# Variants of a nanobody against a bacterial thioesterase

The target, a bacterial thioesterase: MSTLQTEIEIRFSDLDAYGHVNNATFFTYLETARVKLFQERFADLMQRGILFLVVEASCRYLKPIGLNDRLLIDIRTEKIGRSSFTLGYRMHNGADTTFAQAQTVMVCFDQKRQKPTELPEDFRLDLNSATESSPVPE

The starting nanobody, numbered sequentially along its chain: EVQLVESGGGLVQPGGSLTLSCAASGFTASNYYNAWYRQAPGKKRELVAYIYPDGEIVYMKSVKGRFTISRDNAKNSVYLQMNSLRAEDTAVYYCAAFKLNDDDDYWGQGTLVTVSS

Predicted complex (target, then binder):
Amino acid sequence: MSTLQTEIEIRFSDLDAYGHVNNATFFTYLETARVKLFQERFADLMQRGILFLVVEASCRYLKPIGLNDRLLIDIRTEKIGRSSFTLGYRMHNGADTTFAQAQTVMVCFDQKRQKPTELPEDFRLDLNSATESSPVPE
Amino acid sequence: EVQLVESGGGLVQPGGSLTLSCAASGFTASNYYNAWYRQAPGKKRELVAYIYPDGEIVYMKSVKGRFTISRDNAKNSVYLQMNSLRAEDTAVYYCAAFKLNDDDDYWGQGTLVTVSS
């Protein structure tokens, strides 16, 4: 298994007047999924003084999400830099429906020095294992 | 003597633009990460944007799409083009140069940007 996946509980308070999850709430769902799937690693790195800052987030809304939908979020690594990395997200119902596709660009940040830092090698290995494939030909 | 000297700060109305400059002397800026930080009164200093030695650029979320960092290696200078300025952009802006995982950072003295209607 190379794709990280978790299920998100949809709440009544997430809905707008049309009975659909508010578009801004999609970003809260992305954060929830990221925390659930990387919780142990994030806690370890925070003890080592390393934070992850979201510096860019985007979401393409494909289909609305209603209260009775099942919501799964897949996370994959899309890019690994020296001090940054990009996560890709797919929000779906576990079948043929994709609700959204999203990305976050994240920076590895040294809390004590207040500047970017290199991705720790152990975390870099974790990010590599979350890559489903790199089908780009040579 | 190693120095970073900022200039270009001033008073501007919301929605306006400013260009900050940072002249480096005593070292080659492109051997370092070059960054802009800012500090609002009573707040902690925060990173705004930075540029790698090889020219790759990262912007913090609060300024992405509005600010542009650049470096002119021939002039040994770093710039911050600030567009669509907002009141919350009011701060002293600092130029910095550093290497990752190193404690020897260089800092300028700062230049004040005030965004007020």
């Amino acid at each position: 298994m190379s794709t990280l996946q978790t299920e998100i509980e949809i709440r009544f308070s997430d809905l707008d007047a049309y009975g659909h999850v508010n578009n801004a709430t999609f970003f809260t769902y992305l954060e929830t999924a990221r925390v659930k799937l990387f919780q142990e690693r994030f806690a370890d790195l925070m003890q080592r003084g390393i934070l992850f800052l979201v510096v860019e987030a985007s979401c393409r809304y494909l289909k609305p999400i209603g209260l009775n939908d099942r919501l799964l979020i897949d996370i994959r690594t899309e890019k690994i830099g020296r001090s940054s990395f990009t996560l890709g997200y797919r929000m779906h119902n576990g079948a043929d429906t994709t609700f959204a596709q999203a990305q976050t660009v994240m920076v590895c940040f040294d809390q004590k020095r207040q500047k970017p830092t290199e991705l720790p090698e152990d975390f870099r290995l974790d990010l590599n294992s979350a890559t489903e494939s790199s089908p780009v030909p040579e | 003597e190693v120095q970073l000297v900022e200039s270009g700060g001033g008073l501007v109305q919301p929605g306006g633009s400013l260009t900050l400059s940072c002249a480096a002397s005593g070292f080659t800026a492109s051997n370092y990460y070059n960054a802009w930080y800012r500090q609002a009164p009573g707040k902690k200093r925060e990173l705004v944007a930075y540029i790698y030695p090889d020219g790759e650029i990262v912007y913090m979320k609060s300024v992405k799409g509005r600010f542009t960092i650049s470096r002119d290696n021939a002039k040994n200078s770093v710039y911050l083009q600030m567009n669509s300025l907002r009141a919350e952009d009011t701060a002293v802006y600092y130029c910095a140069a550093f290497k990752l995982n190193d404690d020897d950072d260089y800092w300028g003295q700062g230049t004040l940007v005030t965004v007020s209607s």

All structures and outcomes here were predicted by computer, and none was checked by experiment.

## Serine in place of Tyr50

The binder's Tyr50, in CDR2, hydrogen-bonded to target Ser83 and rested against Pro116. With serine there, predicted binding was far weaker, and the mutant could not be placed reliably on the target. Serine kept a hydroxyl group but was probably too small to fill the space beside the proline.

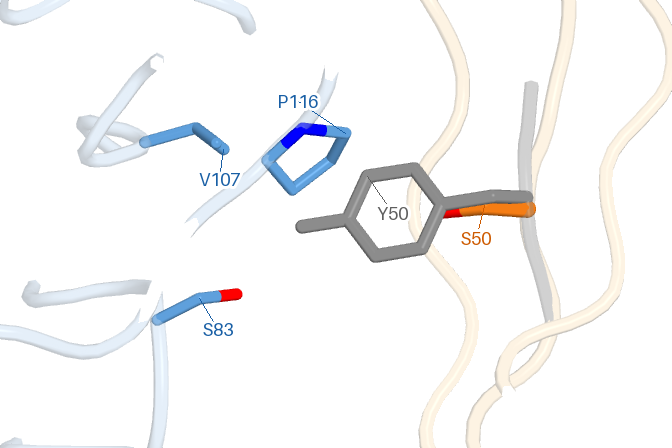
Serine (orange) in place of Tyr50 (gray), with target Ser83, Val107 and Pro116 in blue. Dashes in these pictures mark polar contacts in a single prediction; the description keeps to bonds found in a majority of the models.

## Tryptophan in place of Tyr33

Tyr33, in the binder's CDR1, only grazed target Arg82. Tryptophan in its place was expected to hurt. No dependable binding arrangement emerged, so a poor fit of the larger ring was only a possible explanation.

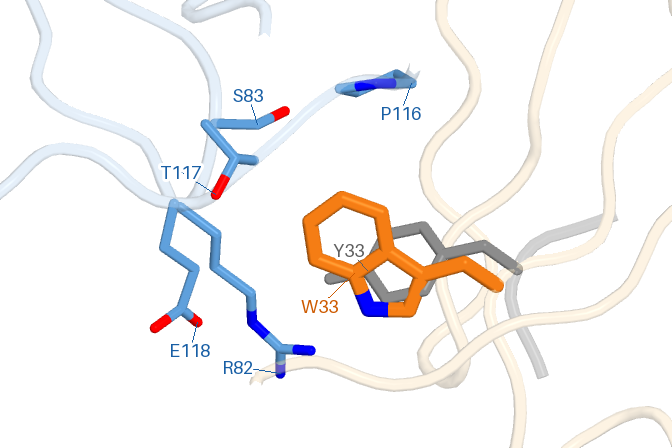
Tryptophan in place of Tyr33, with target Arg82, Ser83 and Pro116 to Glu118.

## Leucine in place of Asp102

In CDR3, the binder's Asp102 hydrogen-bonded through its backbone to target Lys115. Leucine left predicted binding about the same and was not kept. The bond persisted, presumably because it did not depend on the side chain.

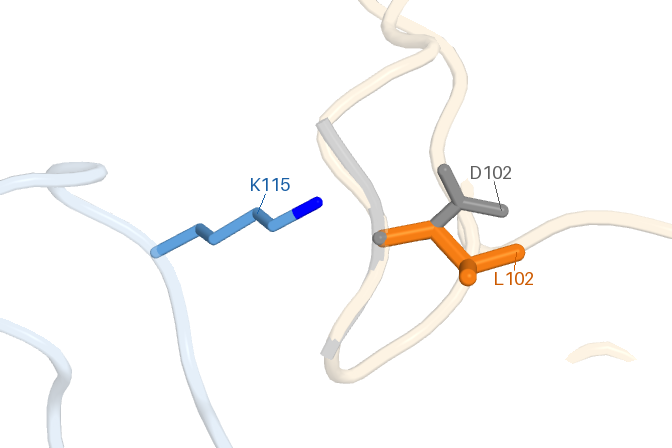
Leucine in place of Asp102, beside target Lys115.

## Tryptophan in place of Leu100, isoleucine in place of Asn101

This mutant changed two CDR3 neighbors: Leu100, which lay along target Pro116, Thr117 and Glu118, and Asn101, which hydrogen-bonded to Thr117. Together, the edits were expected to hurt badly. The modelled complex was too uncertain to read. Crowding by tryptophan may have contributed, but neither edit was tested alone.

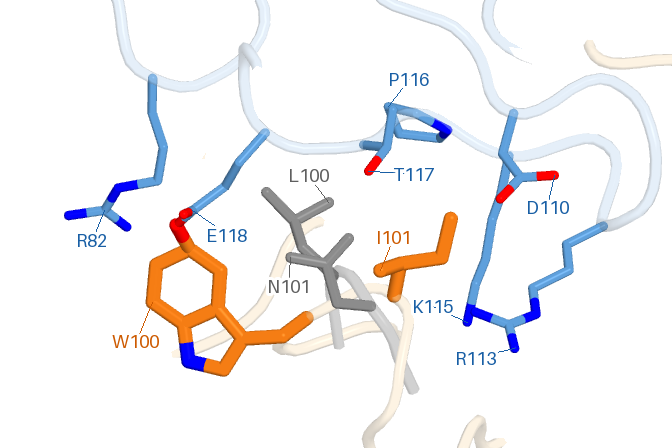
Tryptophan in place of Leu100 and isoleucine in place of Asn101, with target residues including Lys115 to Glu118.

## Asparagine in place of Asp103

The binder's Asp103, in CDR3, formed a salt bridge with target Arg113. Predicted binding hardly moved with asparagine, and the parent sequence stayed as it was. The neutral amide hydrogen-bonded to the same arginine, suggesting that the charge was dispensable.

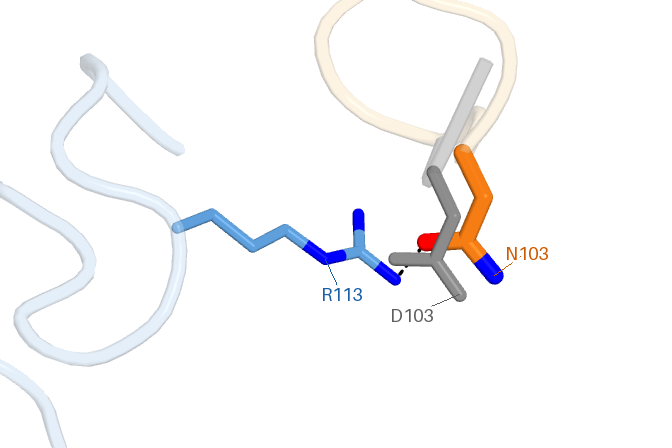
Asparagine in place of Asp103, beside target Arg113.

## Isoleucine in place of Val58

Val58, in the binder's CDR2, scarcely reached target Val55 and Val107. Isoleucine gave stronger predicted binding, and this mutant became the parent sequence. The new side chain packed against Val55. Its extra carbon probably closed a gap over these nonpolar strand residues while preserving valine's branched shape.

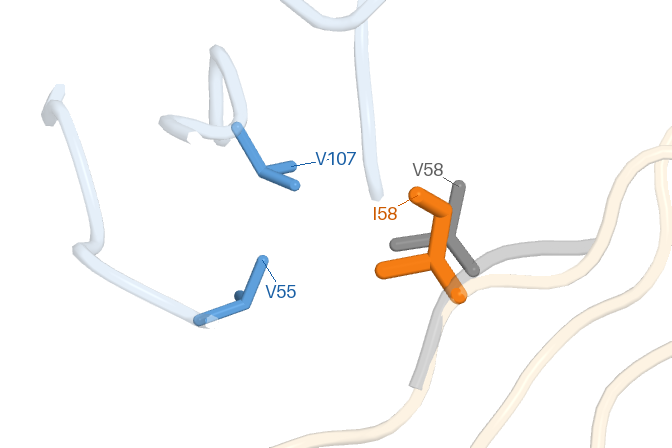
Isoleucine in place of Val58, with target Val55 and Val107.

## Isoleucine in place of Leu100, asparagine in place of Asp105

Within CDR3, Leu100 covered target Pro116 to Glu118, while Asp105 lay against target Lys115 and formed a salt bridge with it. Predicted binding was weaker for the double mutant. Ile100 retained Thr117 and Glu118 but lost Pro116, and Asn105 made only a hydrogen bond to Lys115. The reduced packing, the missing charge or both could have been responsible.

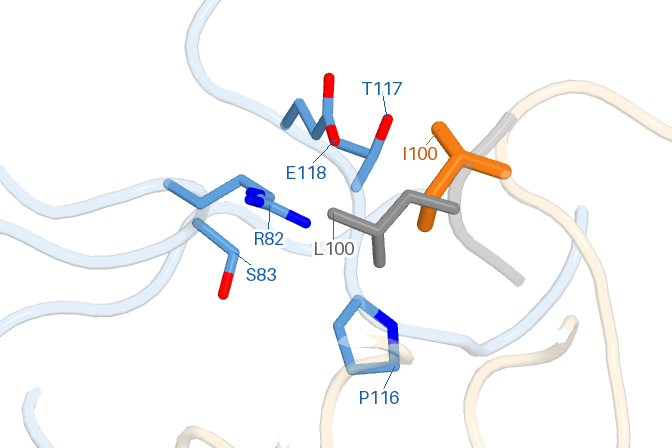
Isoleucine in place of Leu100, with target Arg82, Ser83 and Pro116 to Glu118.

## Tryptophan in place of Tyr33, alongside Ile58

Tryptophan again replaced CDR1's Tyr33, which brushed target Arg82, now in the parent sequence carrying Ile58. The edit was expected to hurt severely. Once more the binder found no trustworthy placement, so contacts offered no explanation, though the two results suggested little tolerance for a bulkier ring.

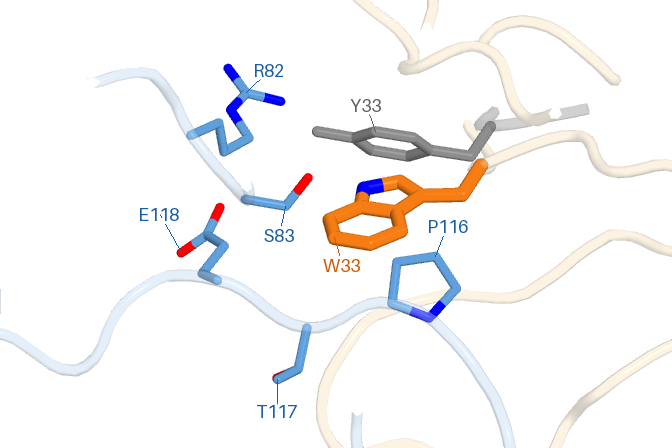
Tryptophan in place of Tyr33, shown with target Arg82, Ser83 and Pro116 to Glu118.

## Tyrosine in place of Asp105

Here the binder's Asp105, the salt-bridge partner of target Lys115, was changed alone. Tyrosine weakened predicted binding. It still leaned on Lys115 and added a hydrogen bond to the backbone of target Arg113, but the salt bridge vanished, and framework Leu47 lost contact with target Phe109. Both mutants lacking this aspartate had fared worse, which pointed to a role for its charge.

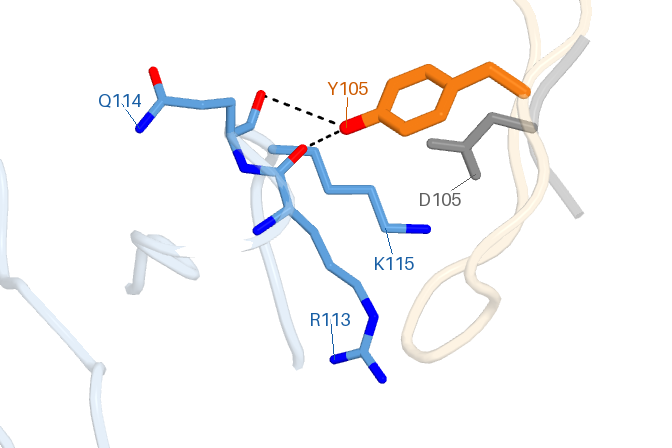
Tyrosine in place of Asp105, with target Arg113, Gln114 and Lys115.

## Glutamate in place of Tyr52, glutamine in place of Asp103

In the parent sequence, CDR2's Tyr52 hydrogen-bonded to target Ser83 and Ser84, and CDR3's Asp103 paired with target Arg113. The two edits together were expected to help, and both were carried forward.

Glu52 kept only the bond to Ser83, Gln103 hardly met Arg113, and the binder's Asn101 lost its bond to target Thr117. These losses did not explain the gain. Possibly a slimmer, acidic side chain at position 52 suited the target loop bearing the positive Arg82.

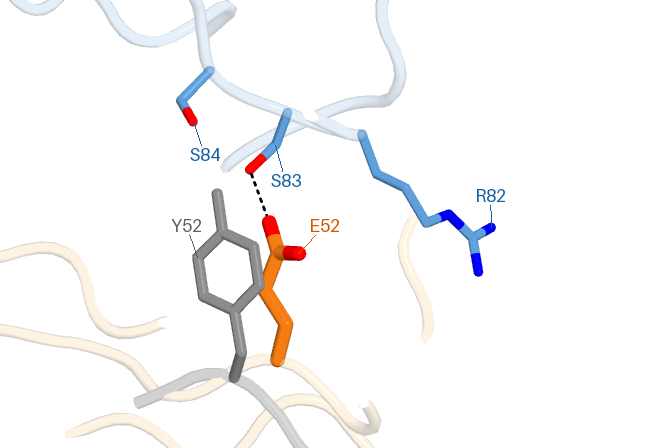
Glutamate in place of Tyr52, with target Arg82, Ser83 and Ser84.

## Glutamate in place of Asp102

This edit lengthened the binder's Asp102, whose backbone bonded to target Lys115. It made no appreciable difference to predicted binding and was not retained. The backbone bond survived, as it had with leucine, again suggesting an unimportant side chain. Elsewhere, binder Asn101 regained its bond to target Thr117, while binder Lys99 lost its backbone bond to Lys115.

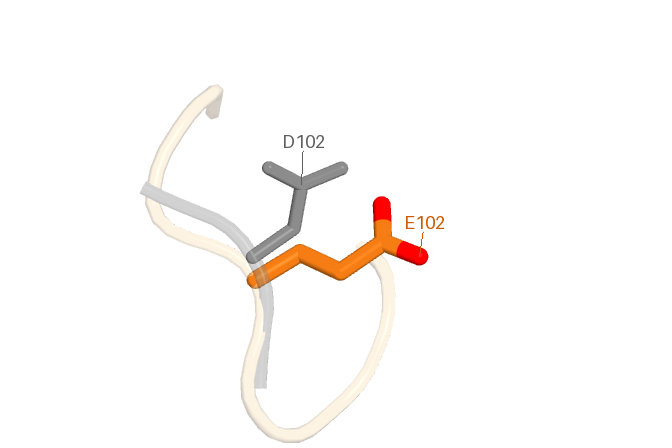
Glutamate in place of Asp102, with no target residue near enough to draw.

## Aspartate in place of Gln103

The binder's Gln103, at the edge of contact with target Arg113, was returned to aspartate. Predicted binding was essentially unchanged, so the parent sequence kept glutamine. The salt bridge came back without evident benefit, implying that Glu52 had supplied the gain in the earlier double mutant.

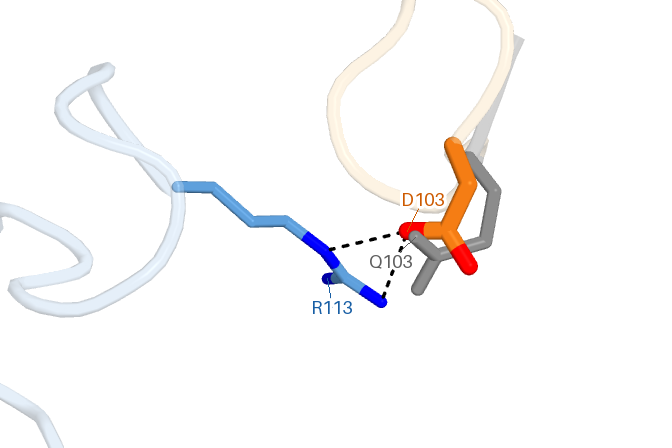
Aspartate in place of Gln103, beside target Arg113.

## Lysine in place of Asn101

In the current parent sequence, CDR3's Asn101 hydrogen-bonded to target Glu118. Lysine was expected neither to help nor to hurt, and was not adopted. It did form a salt bridge with Glu118, but the cost of drawing charged groups away from water may have offset the attraction.

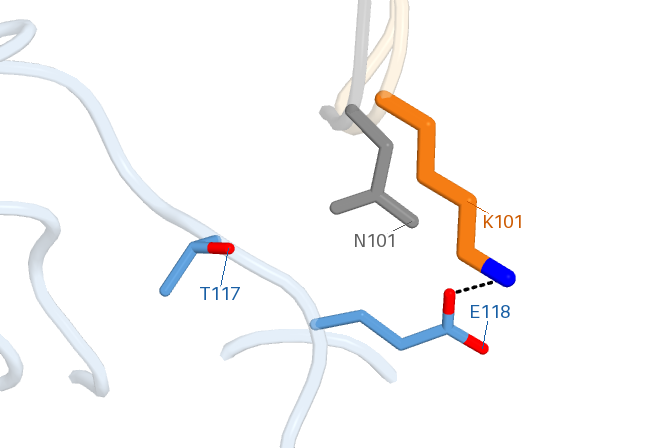
Lysine in place of Asn101, with target Thr117 and Glu118.

## Aspartate in place of Asn101

Aspartate put a negative charge where the binder's Asn101 had bonded to target Glu118. Predicted binding stayed about level, and asparagine remained. Asp101 made no lasting contact with the target. Since neutral, positive and negative side chains fared alike, this position probably contributed little.

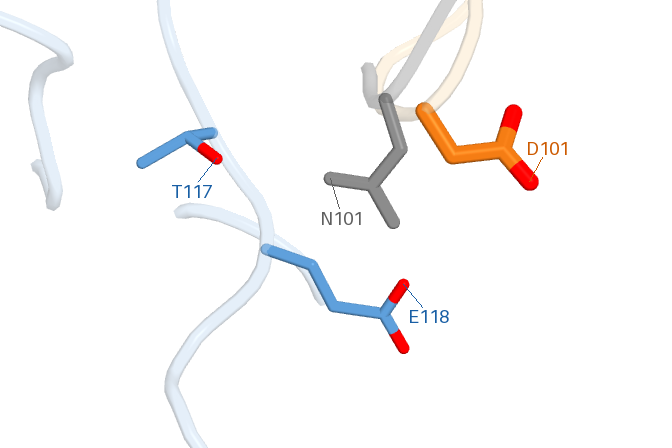
Aspartate in place of Asn101, with target Thr117 and Glu118.

## Methionine in place of Tyr50, serine in place of Leu100

Both binder residues touched target Pro116: Tyr50 also bonded to Ser83, and Leu100 extended over Thr117 and Glu118. Replacing them together made predicted binding weaker.

Met50 stayed against Pro116 without the Ser83 bond, while Ser100 touched only Glu118 and hydrogen-bonded to its backbone. Binder Tyr33 gained packing against target Arg82 and a bond to Ser83, and binder Glu52 bonded to the Ser83 backbone. These additions apparently failed to make up for the lost contacts, though the edits' separate effects remained unknown.

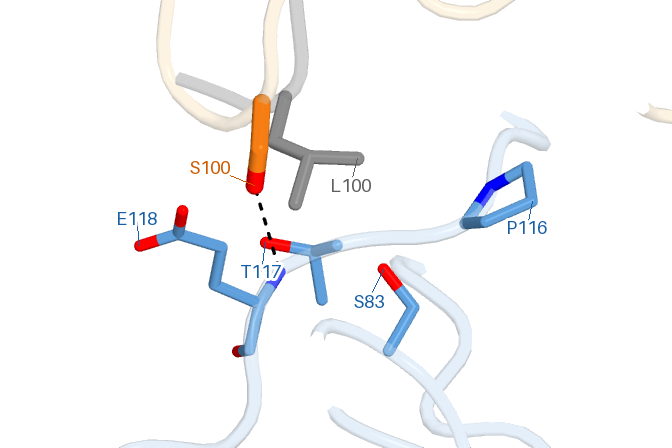
Serine in place of Leu100, with target Ser83 and Pro116 to Glu118.

## Aspartate in place of Glu52

This edit shortened CDR2's Glu52, which hydrogen-bonded to target Ser83, while keeping its charge. Predicted binding was stronger, and the mutant became the parent sequence.

Asp52 now lay against target Arg82, and binder Tyr33 settled against Arg82 and Pro116 while bonding to Ser83. Meanwhile, binder Leu47 and Leu100 lost contact with Pro116, and Lys99 lost its backbone bond to target Lys115. The shorter acid may have let the binder sit closer to the Arg82 loop, outweighing those losses.

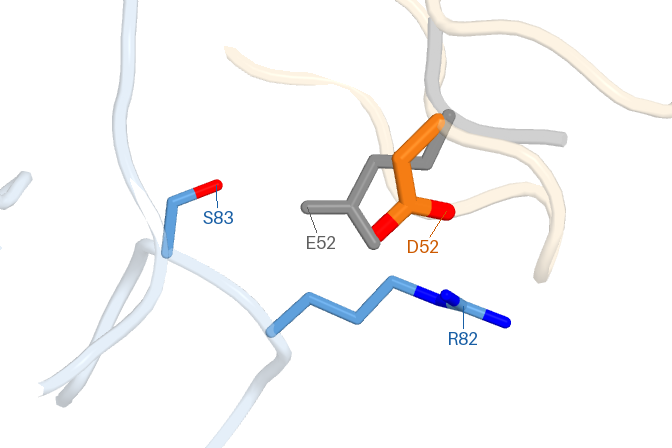
Aspartate in place of Glu52, with target Arg82 and Ser83.

## The design with Asp52, Ile58 and Gln103

The best design overall carried aspartate in place of Tyr52, isoleucine in place of Val58 and the apparently neutral glutamine in place of Asp103. Its predicted binding was far stronger than that of the starting nanobody, and its interface was modelled with moderate confidence.

Its sequence: EVQLVESGGGLVQPGGSLTLSCAASGFTASNYYNAWYRQAPGKKRELVAYIDPDGEIIYMKSVKGRFTISRDNAKNSVYLQMNSLRAEDTAVYYCAAFKLNDQDDYWGQGTLVTVSS

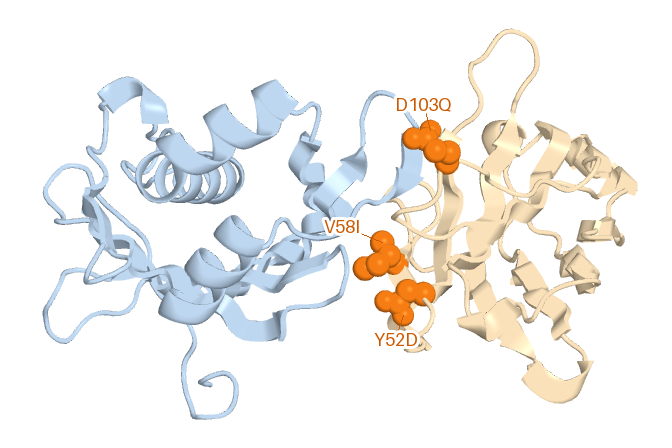
The whole final complex, with the target pale blue, the binder pale orange and the changed side chains as orange spheres.

## What the predictions favored for this target

The predictions favored a short acid at binder position 52, beside target Arg82, and isoleucine at 58, over target Val55 and Val107. They also favored keeping the binder's tyrosines at 33 and 50 against target Pro116, and Asp105 opposite target Lys115. Leucine seemed preferable at 100, along target Thr117 and Glu118, although it was only ever changed in double mutants.

Unedited binder residues also lined the final interface, with their importance untested. Asp54, Glu56 and Lys64 formed salt bridges with target Arg82, Lys79 and Glu56, respectively. Binder Met60 and Lys61 covered target Val55, Phe98 lay against target Lys115 and Pro116, and Tyr37 bonded to the backbone of target Gln114.

The predictions argued against tryptophan at binder position 33, a side chain as small as serine at 50, and loss of the acid at 105. Positions 101 to 103 tolerated every single edit tried, and adding a salt bridge there brought no expected gain.